Mutating a minibinder against a Leptolyngbya DUF4242 protein

An isoleucine lies at the centre of this site on the target, a DUF4242 domain-containing protein from Leptolyngbya. It belongs to a nonpolar helical surface bordered by glutamates, a histidine and an arginine, which an 80-residue minibinder covers with its third and fourth helices. Every structure and every effect on binding described here comes from computation, not from experiment.

Target sequence: MSLVIVETVAEQPLTDAYLEEAVEIALPCLQARGITWLHSLLSRDRAQMICLYDSPDAATVRNAYAHLGVQKRAIWSGEMIPNRSRPQPNSADRSVIEAHSPASSAPDWNRIHQQFSQCCRELGVNWLRSYLSLDRTSAVYELEGLDAETIRNVSRKLGTSFDRIWSAHLLMP

Starting binder sequence: MNLPALREFVSQPGYKPENLLAGAKKKGDDDDDDIDRLKAQFGIAFKLAVAFKELGDKKSAAEHKKVATALAEELDRRSQ

A model of the two together, with the target as the first chain:
Amino acid sequence: MSLVIVETVAEQPLTDAYLEEAVEIALPCLQARGITWLHSLLSRDRAQMICLYDSPDAATVRNAYAHLGVQKRAIWSGEMIPNRSRPQPNSADRSVIEAHSPASSAPDWNRIHQQFSQCCRELGVNWLRSYLSLDRTSAVYELEGLDAETIRNVSRKLGTSFDRIWSAHLLMP
Amino acid sequence: MNLPALREFVSQPGYKPENLLAGAKKKGDDDDDDIDRLKAQFGIAFKLAVAFKELGDKKSAAEHKKVATALAEELDRRSQ
Repeated sequence: MSLVIVETVAEQPLTDAYLEEAVEIALPCLQARGITWLHSLLSRDRAQMICLYDSPDAATVRNAYAHLGVQKRAIWSGEMIPNRSRPQPNSADRSVIEAHSPASSAPDWNRIHQQFSQCCRELGVNWLRSYLSLDRTSAVYELEGLDAETIRNVSRKLGTSFDRIWSAHLLMP
Repeated sequence: MNLPALREFVSQPGYKPENLLAGAKKKGDDDDDDIDRLKAQFGIAFKLAVAFKELGDKKSAAEHKKVATALAEELDRRSQ
């Protein structure tokens, strides 16, 4: 079993009706394949979403999405790295930071994570956990929700390895 | 498919939600064209279920949800 991340970009905002029908119709098909939905991060504008699964592998999730004709931007296997020194959040508000490295290694990601940790300490940001791709080319950082000013300050401090930061709402099973 | 296209689809003479299930269980229908047809029918049924739910038409939403579920089950059956 491994952590599988699915990134979705929607042409139209994902409505509550869409999400409810997806859970009721599609989730049983995923479960029959040994896929467990862990949680999702839905952007504030509802135009993008990151879904996290426990699955035998990424191919199992890819095949399930293909059988249902569900669009996705990316599917990858990863490792969840918790920030054990932070308290659990008491709201569903989140911020998401996406990062990449075209020539990654464990030392390079250690430096990137160290820079990120320092940025979070300086700005008072609660970094909850990260998801690092197994091929070490991509990472997703999950934080407690930030206001727009803090998002801008984080964006200025982060280097070229950090692509995007967006506000999200946590969706749970 | 967008809302105008879905509205046109359900306005066709003789349309019934269960017509999307027609031929889904035919024996020997394993070629790529049949699977692509089932995926298209599932996509239509799913989008209609969502659209009717958003409009507050619970009966039509439930009818199309039932059809979408049956098509998803058939697609799964063919993958085994």

That isoleucine is the target's I25, and the binder surrounds it with F42 and F46 from helix 3 and K65 and A68 from helix 4. At one end of the site, the binder's V50, K53 and E54 cover the target's stretch from T15 to E21. At the other, the binder's K39 and S79 meet the target's H67, and the binder's D76 pairs with the target's R33. Each mutant is made from, and compared with, the best design so far, called the template. All mutations are in the binder.

1. The Q12E mutant's engagement with the target likely remains steady. Position 12 lies in a binder loop, where neither glutamine nor glutamate makes a lasting contact with the target. The added negative charge has no partner across the interface, which probably explains its lack of effect. The starting design remains the template.

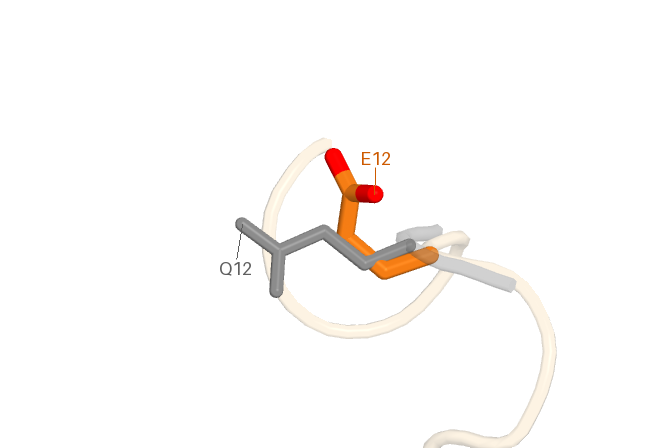
Q12E, with the old side chain in gray and the new one in orange; target residues, blue in these close-ups, are too distant to appear here. In every panel, a dashed line is a polar contact in that particular model; the discussion ignores those that don't recur across predictions.

2. As a result of F46L, predicted affinity decreases sharply. In the template, F46 projects from helix 3 and lies against the target's Y18, E21, A22 and I25. With leucine, the binder can no longer be placed reliably on the target, so there are no new contacts to read. Leucine is hydrophobic but smaller and branched, which suggests that this patch needs the broad, flat surface of a ring. F46 is kept.

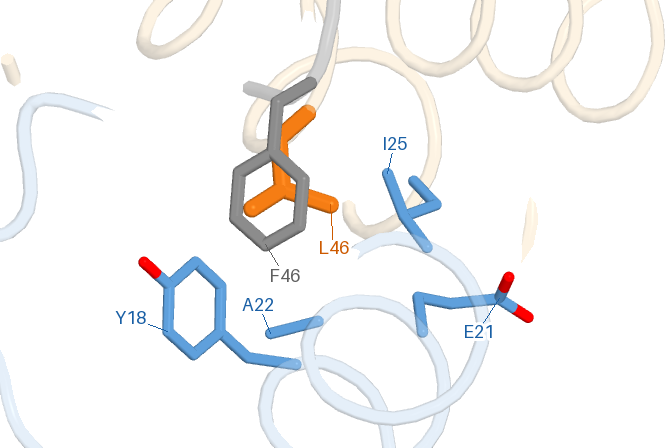
F46L beside the target's Y18, E21, A22 and I25.

3. Swap in A68V and the binder ends up a weaker binder in the prediction. Both alanine and valine at this helix 4 position touch the target's I25, but contacts disappear elsewhere: the binder's F46 leaves I25, its K39 no longer rests against the target's H67, and its K53 no longer lies against the target's E20. Valine's extra methyl groups may act as a wedge, holding the neighbouring side chains away from the target. The template retains alanine.

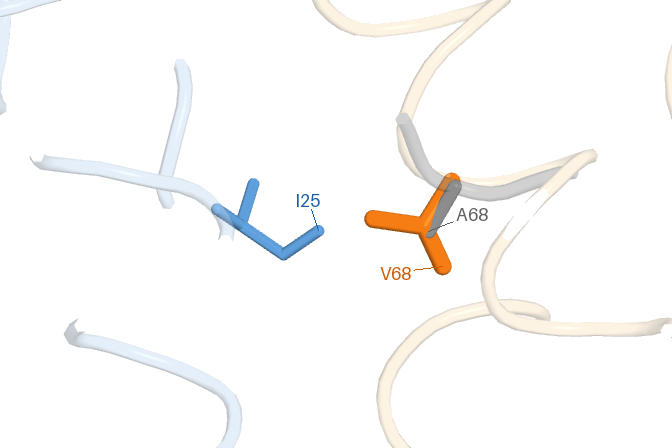
A68V next to the target's I25.

4. The F46D mutant's modelled grip on the target is far looser than before, and no dependable complex emerges. Aspartate removes the ring that covers the target's Y18, A22 and I25, and would put a negative charge near the target's E21. Burying a carboxylate costs it its water, and a nearby acid offers no compensation. These could add to the loss of surface already seen with leucine. The mutation is dropped.

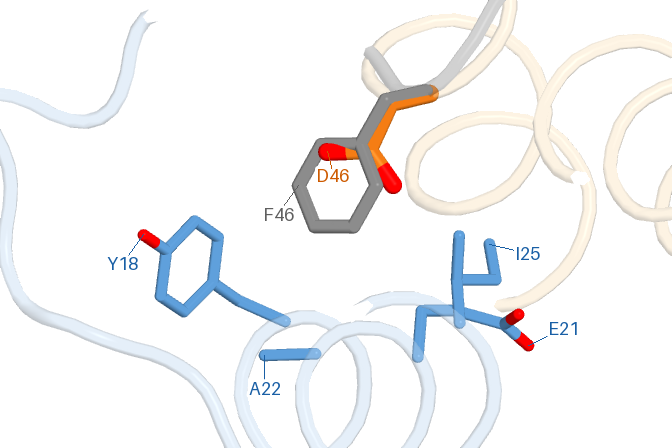
F46D laid onto the template's pose, with the target's Y18, E21, A22 and I25.

5. Mutations F42M and K53Y go on the binder together; predicted affinity falls far below the template's. F42 normally sits against the target's I25 and L68, while K53 lies along the target's A17 and forms salt bridges with E20 and E21. Methionine gives up a rigid ring, and tyrosine gives up the positive charge. The mutant has no well-defined binding mode, and either change or both could be responsible. Neither is kept.

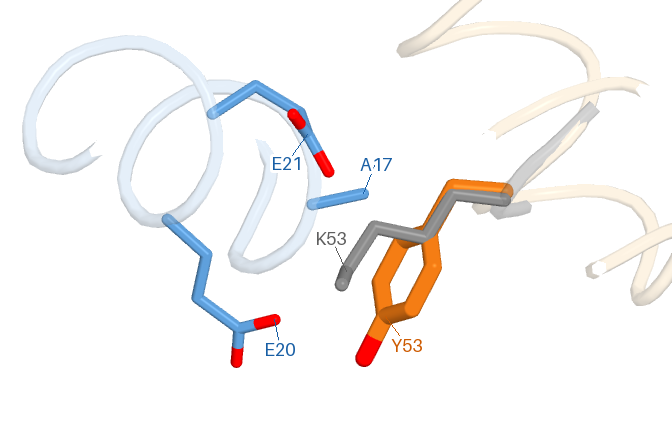
K53Y laid onto the template's pose, with the target's A17, E20 and E21.

6. Bearing the A72K mutation, the binder is predicted to bind the target much less strongly. A72, on helix 4, only grazes the target's C29 and L68, and with lysine there the position of the binder becomes uncertain. A faint contact need not mean spare room: the alanine may mark a close approach between the proteins, where a long, charged side chain cannot fit. The template is unchanged.

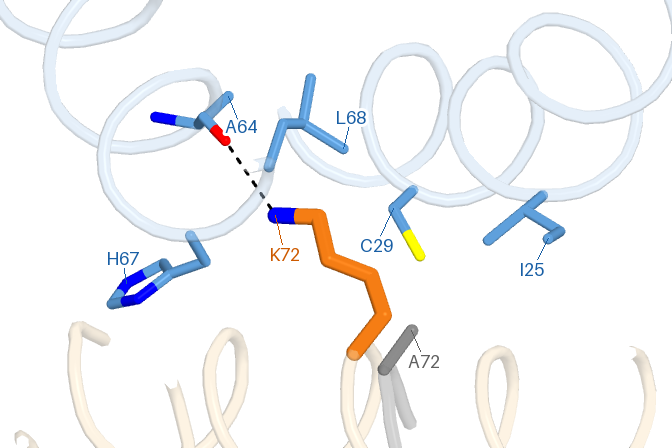
A72K among the target's I25, C29, H67 and L68.

7. The A72Q mutant's engagement with the target likely fades a great deal. The light contact of alanine with the target's C29 and L68 again gives way to a complex that cannot be modelled with confidence. Glutamine is neutral, so charge alone cannot explain both results at this position. The two replacements are long and polar, and either property could be a poor match for these nonpolar neighbours. A72 stays.

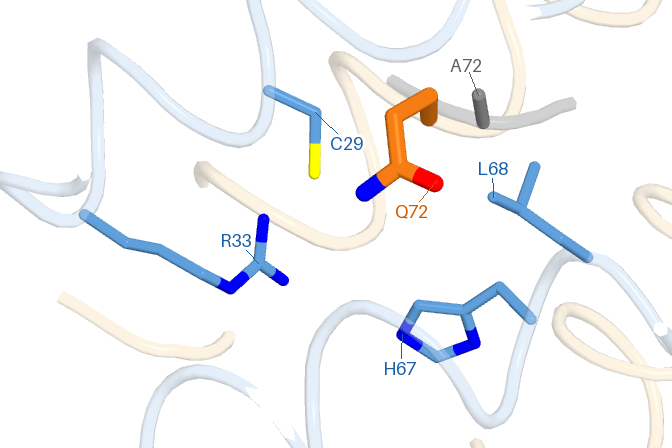
A72Q near the target's C29, R33, H67 and L68.

8. As a result of F46K, computed affinity drops steeply. Lysine might in principle pair with the target's E21, but the mutant finds no convincing placement, and a thin, flexible chain is a poor substitute for a ring over the target's Y18, A22 and I25. Nonpolar, acidic and basic replacements have now fared alike, pointing to the size and shape of phenylalanine as what matters. It remains in the template.

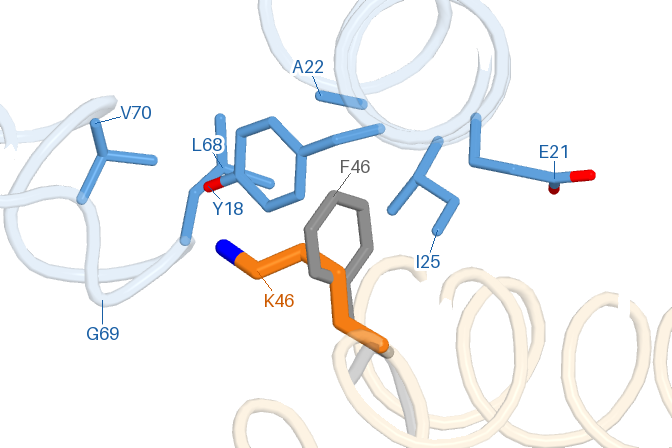
F46K with nearby target residues, including Y18, E21, A22 and I25.

9. Swap in V50L and the binder is expected to end up a much weaker binder. V50 sits one helical turn from F46 and nestles against the target's A17, Y18 and E21. Leucine preserves the nonpolar character but reaches farther, and the modelled complex loses its definition. The likely reading is that valine already fills the available space, so it is retained.

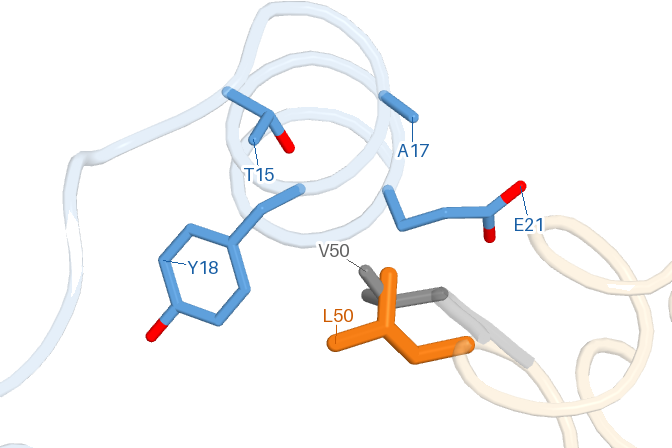
V50L facing the target's T15, A17, Y18 and E21.

10. The F42V mutant's predicted grip on the target is much looser than before. The phenylalanine spans the target's I25 and L68, whereas the valine mutant yields no trustworthy arrangement of the two proteins. Valine is probably too short to bridge those side chains, and its branching is also less suited to a helix. This single mutation shows that position 42 is sensitive in its own right, and F42 is kept.

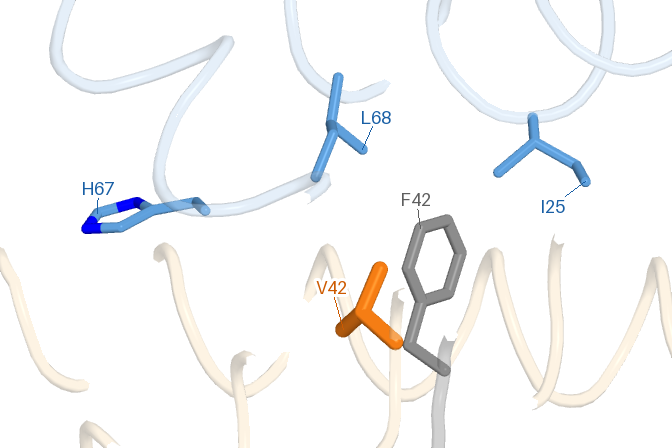
F42V opposite the target's I25, H67 and L68.

11. With K53N and L75F on the binder, predicted affinity is greatly decreased relative to the template. Asparagine cannot reproduce the salt bridges from K53 to the target's E20 and E21. On helix 4, phenylalanine adds bulk where L75 just brushes the target's H67. No reliable complex is available to separate these effects. Both mutants lacking K53 have fared badly, but each carries a second mutation, so the case for lysine is only suggestive. The pair is set aside.

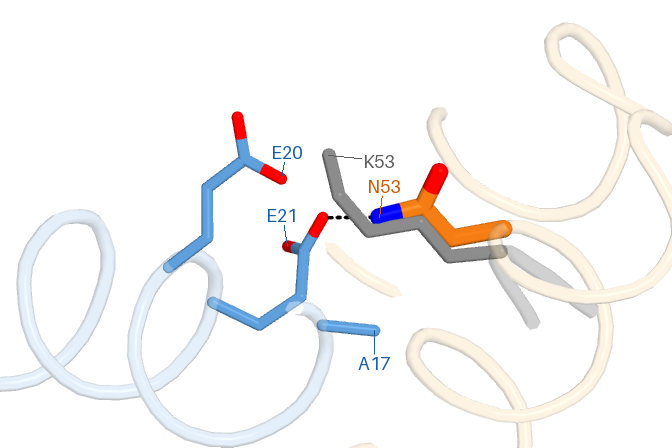
K53N with the target's A17, E20 and E21.

12. Bearing the D76N mutation, the binder is predicted to bind the target more strongly. D76, near the end of helix 4, rests on the target's C29 and forms a salt bridge with R33. Asparagine keeps the C29 contact and makes a hydrogen bond to R33 instead. Losing a salt bridge need not be a penalty: a neutral amide is easier to strip of water than a carboxylate, which may matter beside the fairly nonpolar cysteine. This mutant becomes the template.

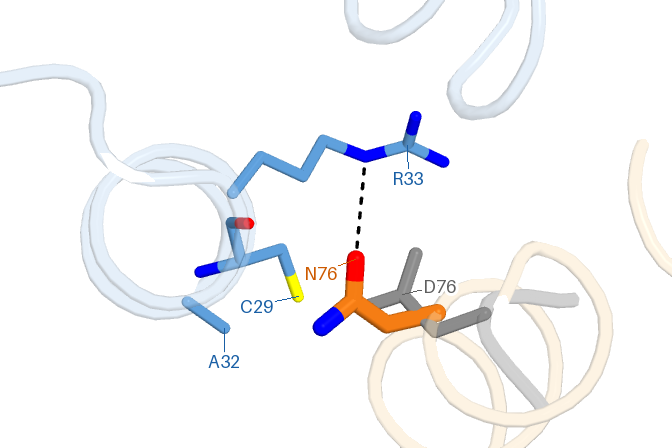
D76N alongside the target's C29, A32 and R33.

13. The N76T mutant's engagement with the target likely intensifies. Threonine gives up the hydrogen bond to the target's R33 and only skims C29, A32 and R33. Meanwhile the binder's last residue, Q80, gains a hydrogen bond to the backbone of the target's A32. A compact, neutral side chain may let the end of helix 4 settle more comfortably, even though its own contacts are lighter. T76 is carried forward in the new template.

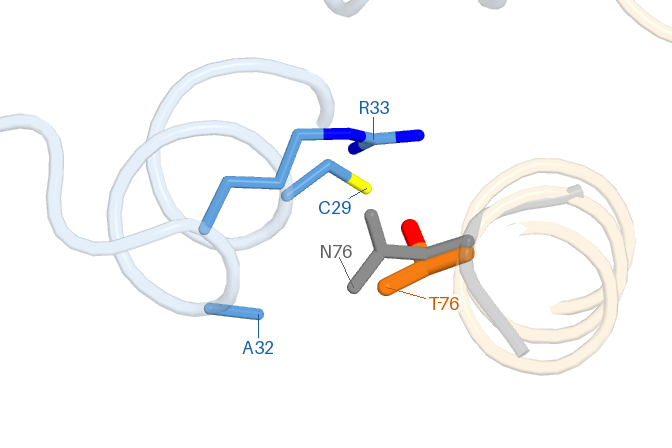
N76T close to the target's C29, A32 and R33.

14. As a result of T76E, predicted affinity decreases substantially. Glutamate lies against the target's R33 and restores the salt bridge, but the hydrogen bond from the binder's Q80 to the target's A32 is lost. Both acids tried at position 76 pair with the arginine, and both fare worse than threonine. Small size and neutrality appear to count for more here than an ion pair, so T76 stays.

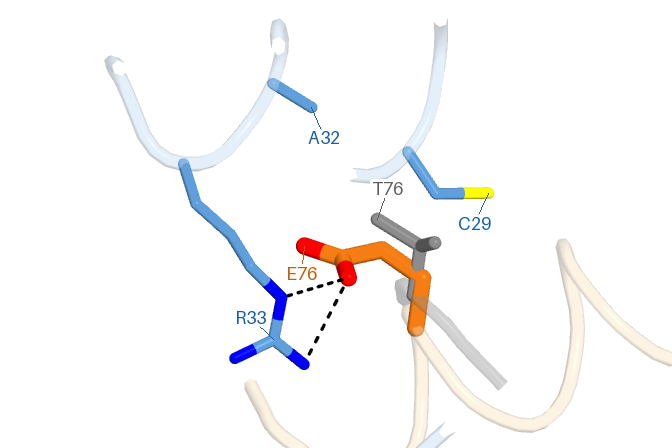
T76E with the target's C29, A32 and R33.

15. Swap in K25M and G43Q, and the binder is expected to bind much like the template. The binder's position 25, on helix 2, has no persistent target contact as lysine or methionine. On helix 3, G43 has none either, but glutamine reaches the backbone of the target's L68 and G69, hydrogen bonding to both and resting against G69. These new contacts bring no net gain, and the pair cannot show whether one mutation offsets the other. Neither is adopted from this mutant.

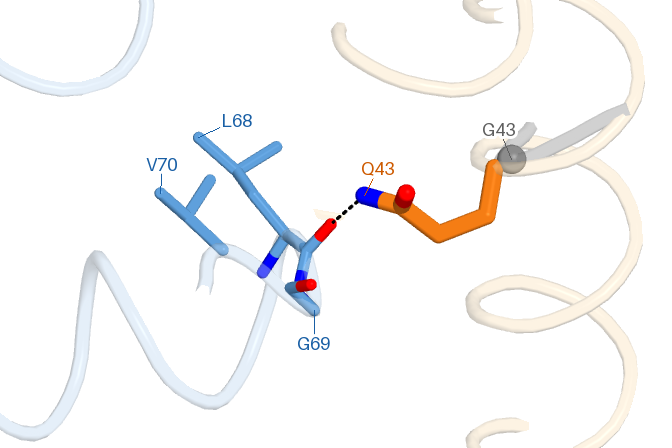
G43Q, from the mutant that also carries K25M, near the target's L68, G69 and V70.

16. The G43Q and H64Y mutant's modelled grip on the target is tighter than before. Q43 again hydrogen bonds to the backbone of the target's L68 and G69, where a helix gives way to a loop and an amide can find exposed backbone partners. The binder's position 64, on helix 4, makes no stable target contact as histidine or tyrosine. The contacts do not explain why this pair outperforms the previous one, and neither mutation is tested alone, so the gain belongs to the combination. Both enter the template.

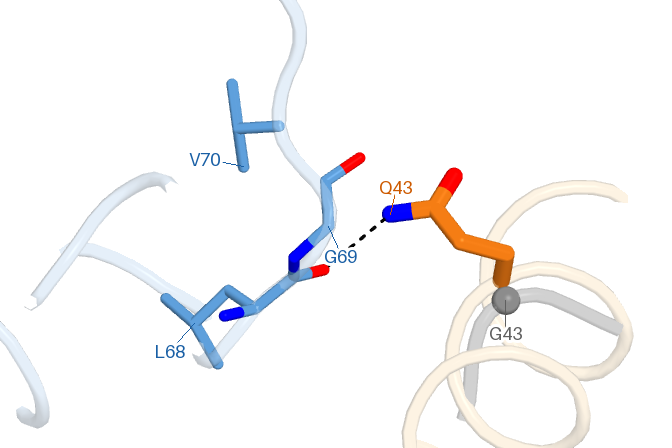
G43Q, from the mutant that also carries H64Y, near the target's L68, G69 and V70.

17. Mutations G28S and F42Y go on the binder; predicted affinity roughly matches the template's. Position 28 is in a binder loop and stays clear of the target with either residue. Tyrosine at 42 lies against the target's I25 and L68 just as phenylalanine does. Set beside the methionine and valine mutants, this suggests that the aromatic ring is the useful feature and that a hydroxyl can be accommodated. With no clear gain, the template keeps G28 and F42.

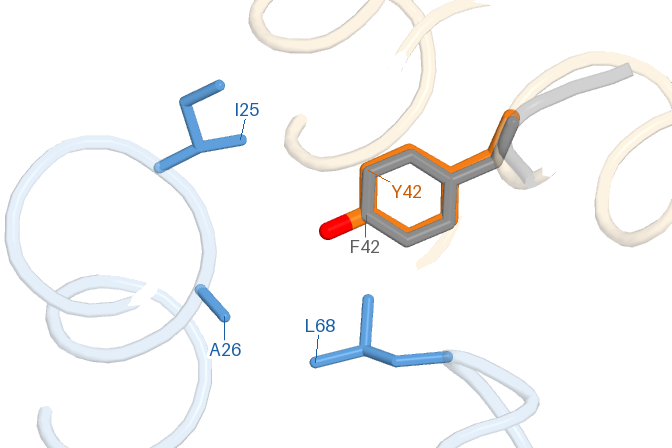
F42Y against the target's I25, A26 and L68.

18. Bearing K39N and K65E, the binder is predicted to bind the target far less strongly. In the template, K39 hydrogen bonds to the backbone of the target's A66 and lies against H67, while K65 runs past the target's I25 to a salt bridge with E24. Asparagine shortens the first side chain, and glutamate turns the second from attracting E24 to probably repelling it. The mutant settles into no clear binding mode, and the loss cannot be assigned to one mutation. Both lysines are kept.

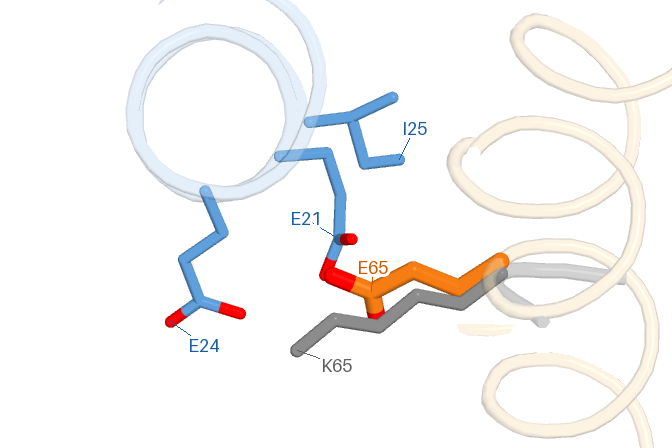
K65E laid onto the template's pose, with the target's E21, E24 and I25.

The best design overall is mutant 16, which differs from the start by G43Q, H64Y and D76T. It is predicted to bind far better than the starting design, with a confidently modelled interface. In this final model the binder's S79 hydrogen bonds to the target's R33, while the earlier bond from Q80 is no longer among the steady contacts.

Final binder sequence: MNLPALREFVSQPGYKPENLLAGAKKKGDDDDDDIDRLKAQFQIAFKLAVAFKELGDKKSAAEYKKVATALAEELTRRSQ

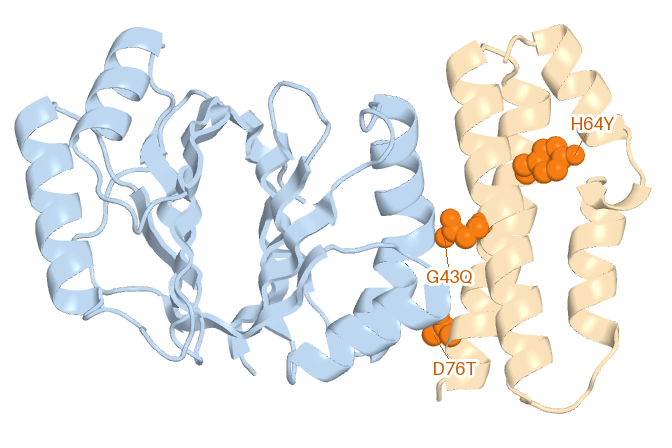
The final complex, with the target in pale blue, the binder in pale orange and the side chains that differ from the start as orange spheres.

For this target, the predictions favor an aromatic centre with small residues around it. The binder needs phenylalanine at 46 over the target's Y18, A22 and I25, and phenylalanine or perhaps tyrosine at 42 between the target's I25 and L68. Valine at 50 and alanine at 68 and 72 suit the close approaches nearby. At the edges, the predictions support keeping K53 and K65 opposite the target's glutamates and K39 beside its A66 and H67, though these lysines are only changed in double mutants. They favor a compact, neutral threonine at 76, and Q43 for the target's L68 and G69 backbone when accompanied by Y64. The changes to avoid are removing either central ring, enlarging positions 50, 68 or 72, and placing an acid at 76 merely to pair with the target's R33.